# Designing a minibinder against nitrogen regulatory protein P-II

An exposed β-strand poses an awkward chemical problem: its backbone offers hydrogen bonds to almost any partner strand, so recognition also has to come from the surrounding side chains. At this site on nitrogen regulatory protein P-II from Robiginitomaculum sp., those mixed hydrophobic and polar groups, beside a helix bearing positive charges.

Target sequence: MAEFNEKQKKDASMIYNEITATVDVLAMKKVRLSLQKIGVPGISVFQVRGYGERKNFFRRGWMQQSNCVRVFAPEDQTDRIVNAIMDAAHSGMEGDGIIAVNPLSRFYNIRDKKRIDQ

Starting minibinder, 92 residues: GAKEALEKAKAAVESLNDDNVSASFSAELDEEDGIYTLSGIEPELKNDSPDEIEVVVTANYRFDPDKKLYYLVDIIVTVTRNGVTRTETFPA

Computed backbone of the complex, before any changes:
């Protein structure tokens, strides 16, 4: 394998991930504090309440409840962040939630008009 | 400030209220070293109308590297009623 080919591979774009977690409402503060402890630069915490997916007249009162955290992070920090969320949200009971990691094909900072994943 | 952002966000959710809809949210405003955060965000929605309604309350935080604490950047309220969405942002 030629050295020039290895250098070109090392110059490739950095991978960023979207990390999204749905957690129990009682765990939300612990998750935020755990991410604060490791210094994650920014997080979004959002809570959803929805009513009324109507499939027939009787379905009034159907309610959606979701408690979510979203973080964008480089690949080399992703496991650290996932583990922090996992450990903070874990109780061993149903409703502990899920964590999804999605790689980003492109990631930009609007304020700086700059592509971040380069 | 954070107190004003919270009060405006509460009012934005409550603007959904009518004879058949009751919407609100509660939250605690925590303070540490002059920095405010929200905890216990609890939207409540009762809907006796035929409409589909969704309320999303988002708190955005940034890390202060000097104080090693998150601070509240803004609160975003997104309300959807029968597919029509309104979004309001309240800077802390």
């Amino acid at each position: 394998m030629a050295e020039f080919n290895e250098k070109q591979k090392k110059d490739a774009s950095m991978i960023y991930n979207e990390i999204t977690a749905t957690v129990d409402v009682l765990a939300m503060k612990k998750v935020r504090l755990s991410l604060q402890k490791i210094g994650v630069p920014g997080i979004s915490v959002f809570q959803v309440r929805g009513y009324g997916e109507r499939k027939n007249f009787f379905r009034r009162g159907w309610m959606q409840q979701s408690n979510c955290v979203r973080v964008f992070a480089p690949e080399d920090q992703t496991d650290r962040i996932v583990n922090a969320i996992m450990d903070a949200a874990h109780s061993g009971m149903e409703g502990d939630g899920i964590i999804a990691v999605n790689p980003l094909s492109r990631f930009y900072n609007i304020r700086d008009k700059k592509r971040i994943d380069q | 400030g954070a107190k004003e952002a919270l009060e405006k966000a509460k009012a934005a959710v409550e603007s959904l209220n009518d004879d058949n809809v009751s919407a609100s949210f509660s939250a605690e405003l925590d303070e540490e070293d002059g920095i405010y955060t929200l905890s216990g965000i609890e939207p409540e929605l009762k809907n006796d109308s035929p409409d589909e309604i969704e309320v999303v309350v988002t708190a955005n935080y940034r890390f202060d590297p000097d104080k090693k604490l998150y601070y509240l950047v803004d609160i975003i309220v997104t309300v959807t009623r029968n597919g029509v969405t309104r979004t309001e942002t309240f800077p802390a």

All structures and outcomes here were computed by a prediction model, and real binding may differ.

In the starting design, the binder's third strand paired with the target from I43 to Y51. Binder Y70 lay against the target's helix, and binder D30 formed a salt bridge with target K29. Every substitution below was made in the binder, and each variant was built on and compared with the best design so far.

## 1. P43I

P43I ranked better and was carried forward. Proline, in the binder's second strand, had touched target Q47 and R49 and hydrogen-bonded to R49 through its backbone, whereas isoleucine only leaned against R49. Elsewhere, binder D30 and D33 gained salt bridges to target R32, and binder E32 gained one to target K29. Proline lacks a backbone NH and fits strands poorly, so removing it may have let the sheet settle.

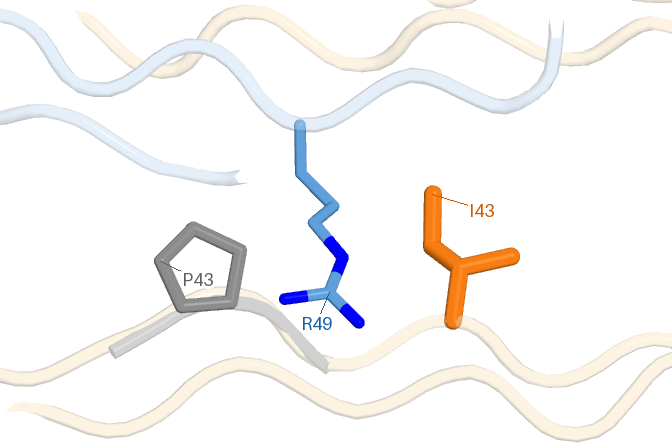
P43I beside target R49, with the old binder laid onto the new pose; close-ups show old side chains in gray, new ones in orange and target residues in blue. These views use one predicted model apiece and draw its polar contacts as dashes; the description keeps to bonds found in a majority of the models.

## 2. L38I+S39T+V57F

L38I+S39T+V57F underperformed in silico and was dropped. I38 added a backbone hydrogen bond to target Q47 and F57 stayed paired with that residue, while T39 lost serine's marginal contact. The salt bridges from binder D30 to target R32 and binder E42 to target R49 disappeared. Extra bulk near Q47 may have disturbed the fit, though no single substitution could be blamed.

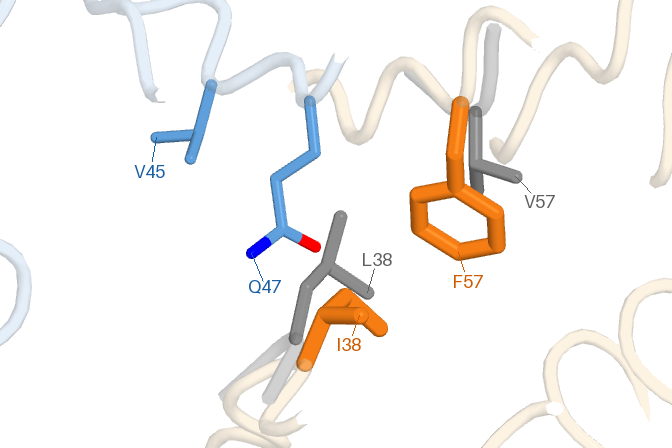
V57F and L38I near target V45 and Q47.

## 3. K3E+A59I+T87V

By the model, K3E+A59I+T87V was more likely to bind, and it became the best design so far. Positions 3 and 87 were away from the interface, and I59 kept alanine's backbone bond to target V45. Binder L38 gained contact with target F46, and binder E52 a salt bridge to target R54. Isoleucine and valine favor strands, so a firmer sheet was a plausible, unproven explanation.

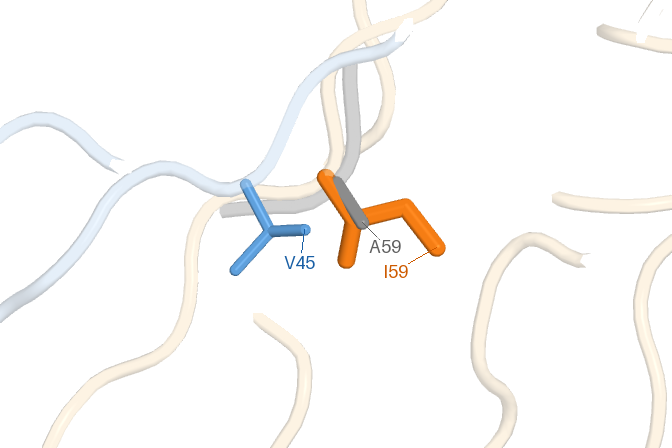
A59I beside target V45.

## 4. L38A+V57K+Y61F

L38A+V57K+Y61F ranked far worse and was discarded. A38 lost leucine's contact with target F46 and only grazed Q47. F61 stayed against target I43 and V45 but no longer reached R32. K57 added a hydrogen bond to target Q47, which may have been poor compensation for the lost packing.

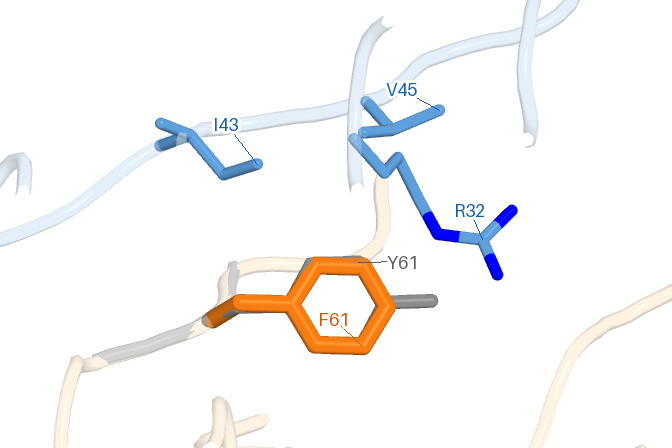
Y61F with target R32, I43 and V45.

## 5. I59V

I59V was predicted to be damaging, so isoleucine stayed. The backbone bond to target V45 survived, but binder G40 lost its hydrogen bond to target Q47. Since both residues suit strands, isoleucine's extra carbon probably helped through local packing.

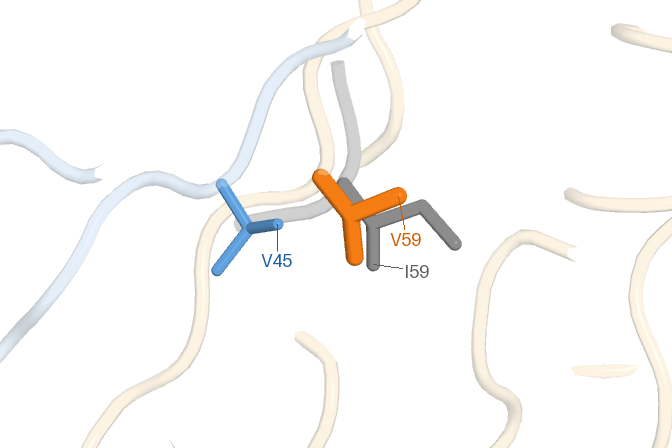
I59V next to target V45.

## 6. L38F

L38F was predicted to be tolerated, with no clear gain, and was not kept. Phenylalanine preserved leucine's contacts with target F46 and Q47 and also reached V45, while a backbone bond to Q47 moved from binder G40 to I41. Either large hydrophobic residue apparently covered this patch adequately.

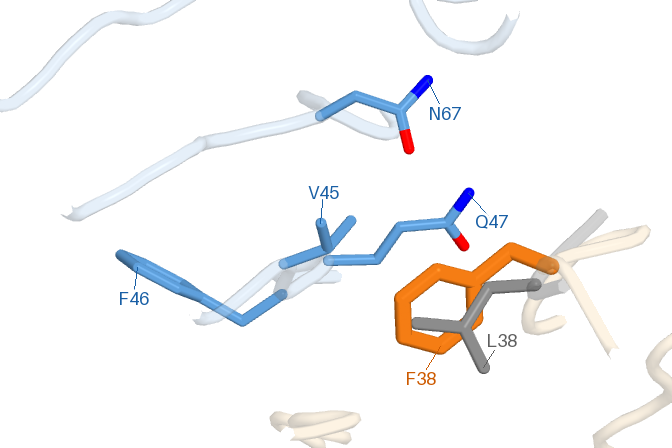
L38F among target V45, F46, Q47 and N67.

## 7. E32W

The model rated E32W much less likely to bind, and it was set aside. Glutamate in this binder loop had formed a salt bridge with target K29, whereas tryptophan found no lasting partner. Binder D30 also lost its bridges to target K29 and R32, and binder D33 its bridge to R32. The acidic residues seemed to work as a cluster that one bulky, neutral replacement could disrupt.

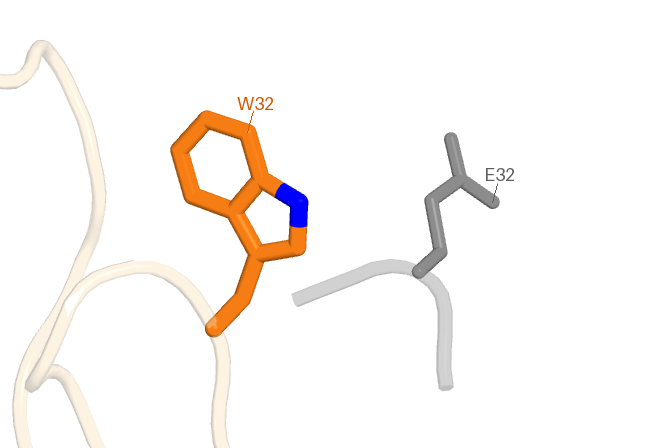
E32W, with the old binder laid onto the new pose and no target residue near enough to draw.

## 8. E32Q+R62I+Y70Q

E32Q+R62I+Y70Q underperformed severely in silico and was dropped. The model could not place this binder reliably, so only the old contacts were informative. E32 had paired with target K29, and R62 had merely brushed target P41 and G42. Y70 had nestled against target R32, L35, Q36 and I43, hydrogen-bonding to the backbone of L35 and V40. Losing that ring, the glutamate's charge or both could explain the result.

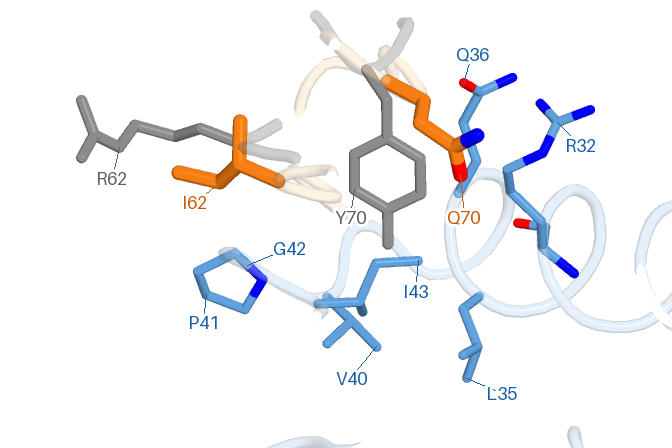
Y70Q and R62I, with the variant laid onto the earlier design's pose, near target R32, L35, Q36, V40, P41, G42 and I43.

## 9. E32D+E54M+Y61F

E32D+E54M+Y61F ranked much worse and was not adopted. D32 kept the charge but lost the bridge to target K29, perhaps because aspartate is shorter. M54 touched target V48 as glutamate had, and F61 again lost contact with target R32. Both Y61F variants fared badly, but neither isolated the tyrosine hydroxyl.

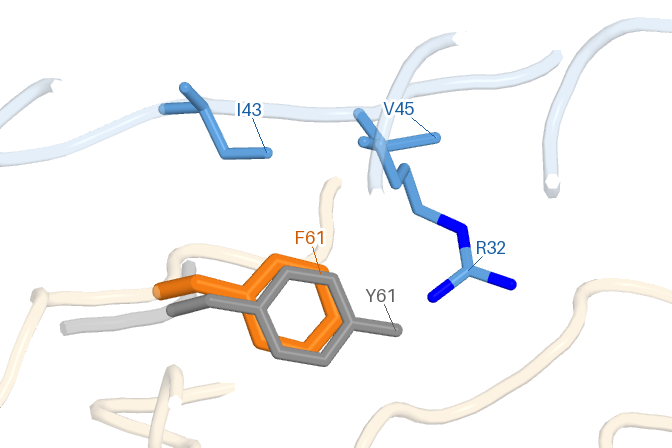
Y61F alongside target R32, I43 and V45.

## 10. D33T+I35D+V55K

D33T+I35D+V55K was predicted to be strongly damaging and was discarded. T33 gave up the salt bridge to target R32, while D35 formed one in place of isoleucine's packing. K55 lost valine's backbone bond to target R49. Lysine beside that arginine may have been repelled, weakening the strand pairing.

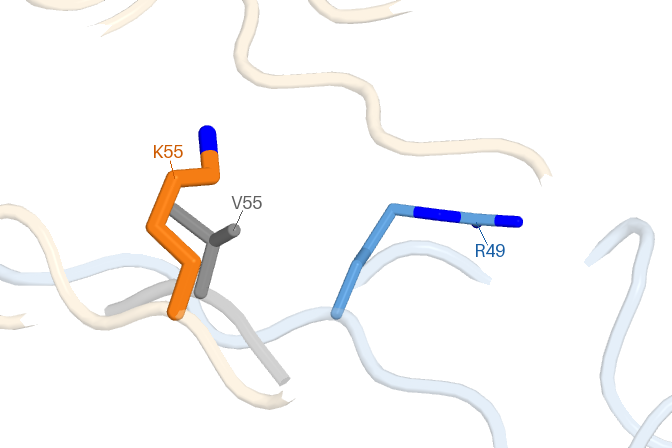
V55K near target R49.

## 11. I41M

I41M ranked about the same, so isoleucine was retained. Methionine still lay against target Q47 and R49 and kept the backbone bond to R49, but lost contact with V48 and Q65. Those lost contacts appeared dispensable.

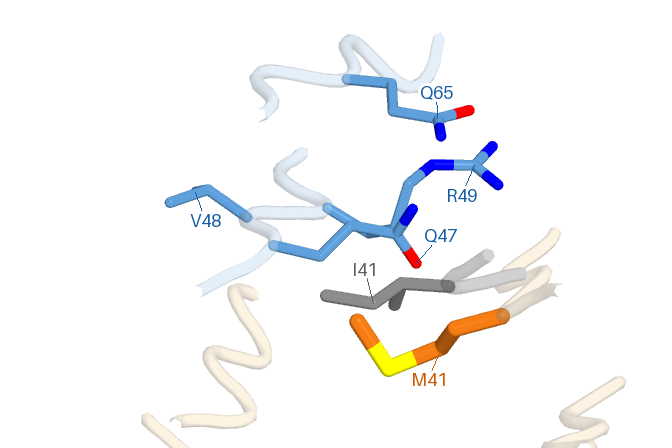
I41M with target Q47, V48, R49 and Q65.

## 12. D33F+E54D+L69R

By the model, D33F+E54D+L69R was far less likely to bind, and it was dropped. F33 traded the salt bridge to target R32 for packing against target K29 and L33. D54 left target V48 and paired with target K55, while R69 made fuller contact with target Q36. The new contacts seemingly did not replace the old ones, and the added arginine may have suited this basic region poorly.

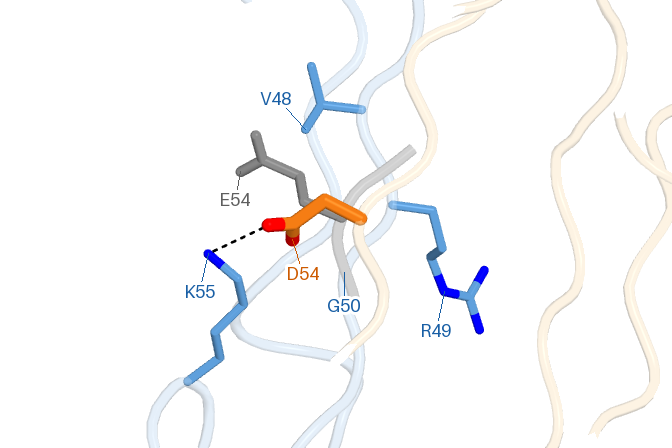
E54D near target V48, R49, G50 and K55.

## 13. V57E

V57E underperformed in silico, and valine stayed. Glutamate kept the backbone bond to target Q47, but binder L38 lost contact with target F46, and binder G40 and I41 lost theirs with Q47. With phenylalanine and lysine also appearing in poorer variants, a compact β-branched residue here probably helped support the neighboring strand.

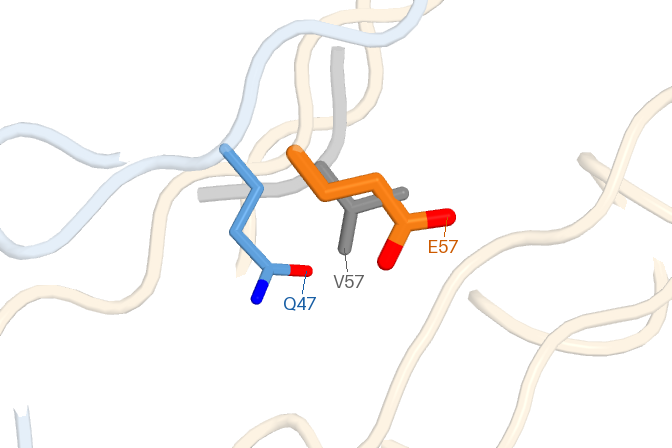
V57E beside target Q47.

## 14. I43E

I43E was predicted to be tolerated, without advantage, and was not carried forward. Glutamate rested against target R49 as isoleucine had, forming no salt bridge. Binder E52 lost its bridge to target R54, and binder I53 its backbone bond to target Y51. That such different side chains ranked alike suggested the earlier gain came mainly from removing proline.

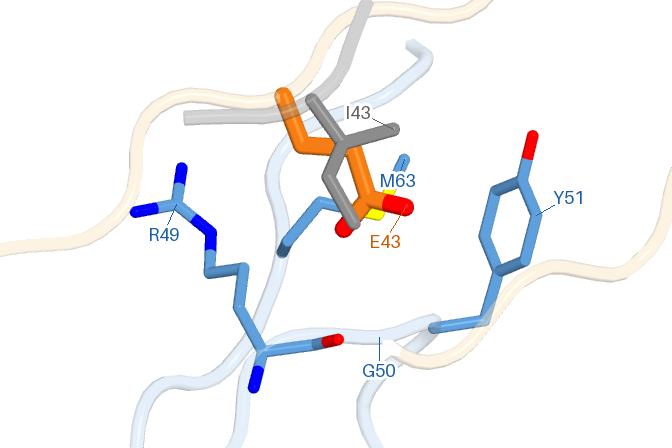
I43E with target R49, G50, Y51 and M63.

## 15. S49K+I53Y+F63L

S49K+I53Y+F63L outperformed the best design so far in silico and replaced it. Position 49 remained off the interface, and Y53 kept the backbone bond to target Y51. L63 preserved phenylalanine's contacts with target G39 and P41, including the backbone bond, but no longer reached Q36. These contacts did not explain the gain or show which substitution produced it.

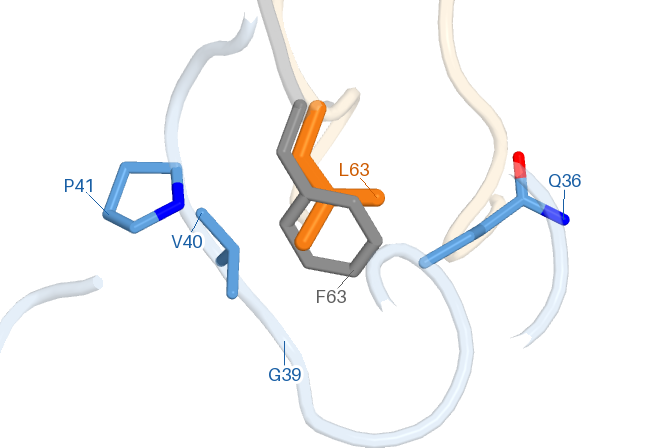
F63L near target Q36, G39, V40 and P41.

## 16. E32T+E54P+L69F

E32T+E54P+L69F ranked far worse and was discarded. The binder shifted on the target, T32 lost the bridge to target K29, and binder D30 and D33 lost their salt bridges too. P54 left target V48, while F69, like leucine, only skimmed target Q36. Proline may have distorted the pairing strand, compounding the loss of charge.

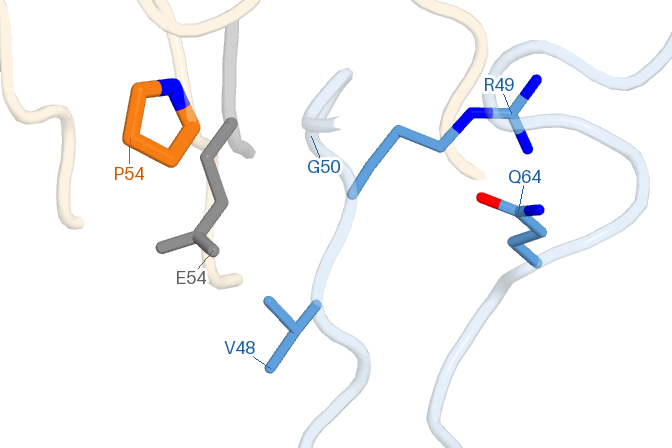
E54P with target V48, R49, G50 and Q64.

## 17. D30N

D30N was less likely to bind, by the model, and was not kept. Asparagine is about the size of aspartate but neutral, and the bridges to target K29 and R32 vanished. Binder E32 and D33 lost their bridges as well, and binder I35 slipped off target R32. The charge at position 30 therefore seemed to help hold the whole cluster in place.

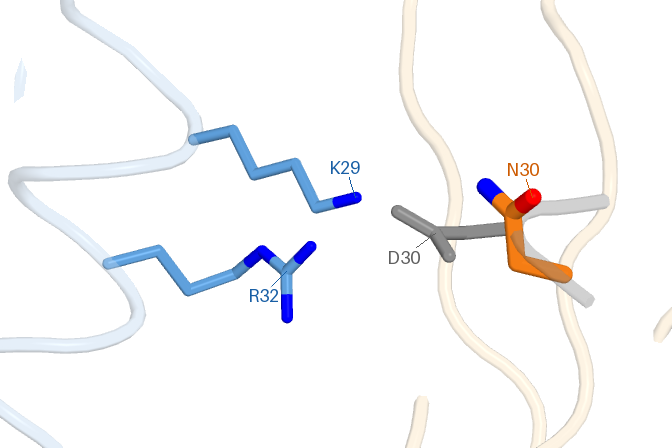
D30N beside target K29 and R32.

## What this target wants from a binder

The best design overall was variant 15, which carried K3E, P43I, S49K, I53Y, A59I, F63L and T87V. It ranked far better than the start, with a confidently predicted interface.

Final sequence: GAEEALEKAKAAVESLNDDNVSASFSAELDEEDGIYTLSGIEIELKNDKPDEYEVVVTINYRLDPDKKLYYLVDIIVTVTRNGVTRVETFPA

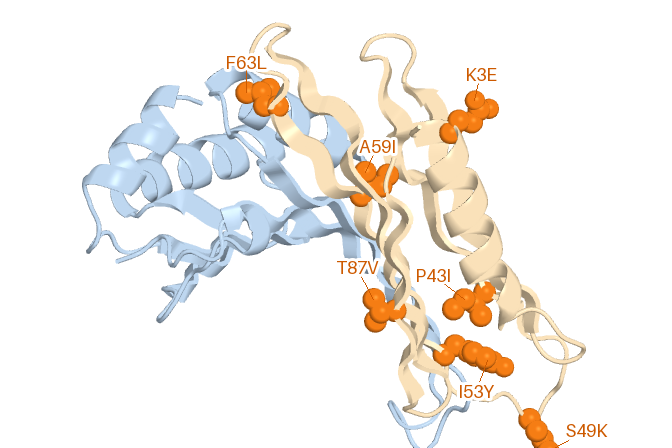
The final complex, with the target in pale blue, the binder in pale orange and side chains that differ from the start as orange spheres.

The predictions favored continuous backbone pairing from binder positions 53 to 63 along target Y51 to P41. Within that strand, valine beat glutamate at 57 and isoleucine beat valine at 59. On the neighboring strand, leucine or phenylalanine at 38 covered target F46 and Q47, isoleucine or methionine served at 41, and isoleucine or glutamate at 43.

They also favored an acidic cluster of binder D30, E32 and D33 facing target K29 and R32. Single substitutions supported D30 and E32 directly. The case for keeping binder D33, V55, Y61 and Y70 rested on their contacts and on combined substitutions.

The changes to avoid, by these predictions, were neutralizing or shortening the acidic side chains, placing proline in the interface strands, and putting charge at 55 or 57. An extra contact was not enough when it came at the expense of the strand pairing or the acidic cluster.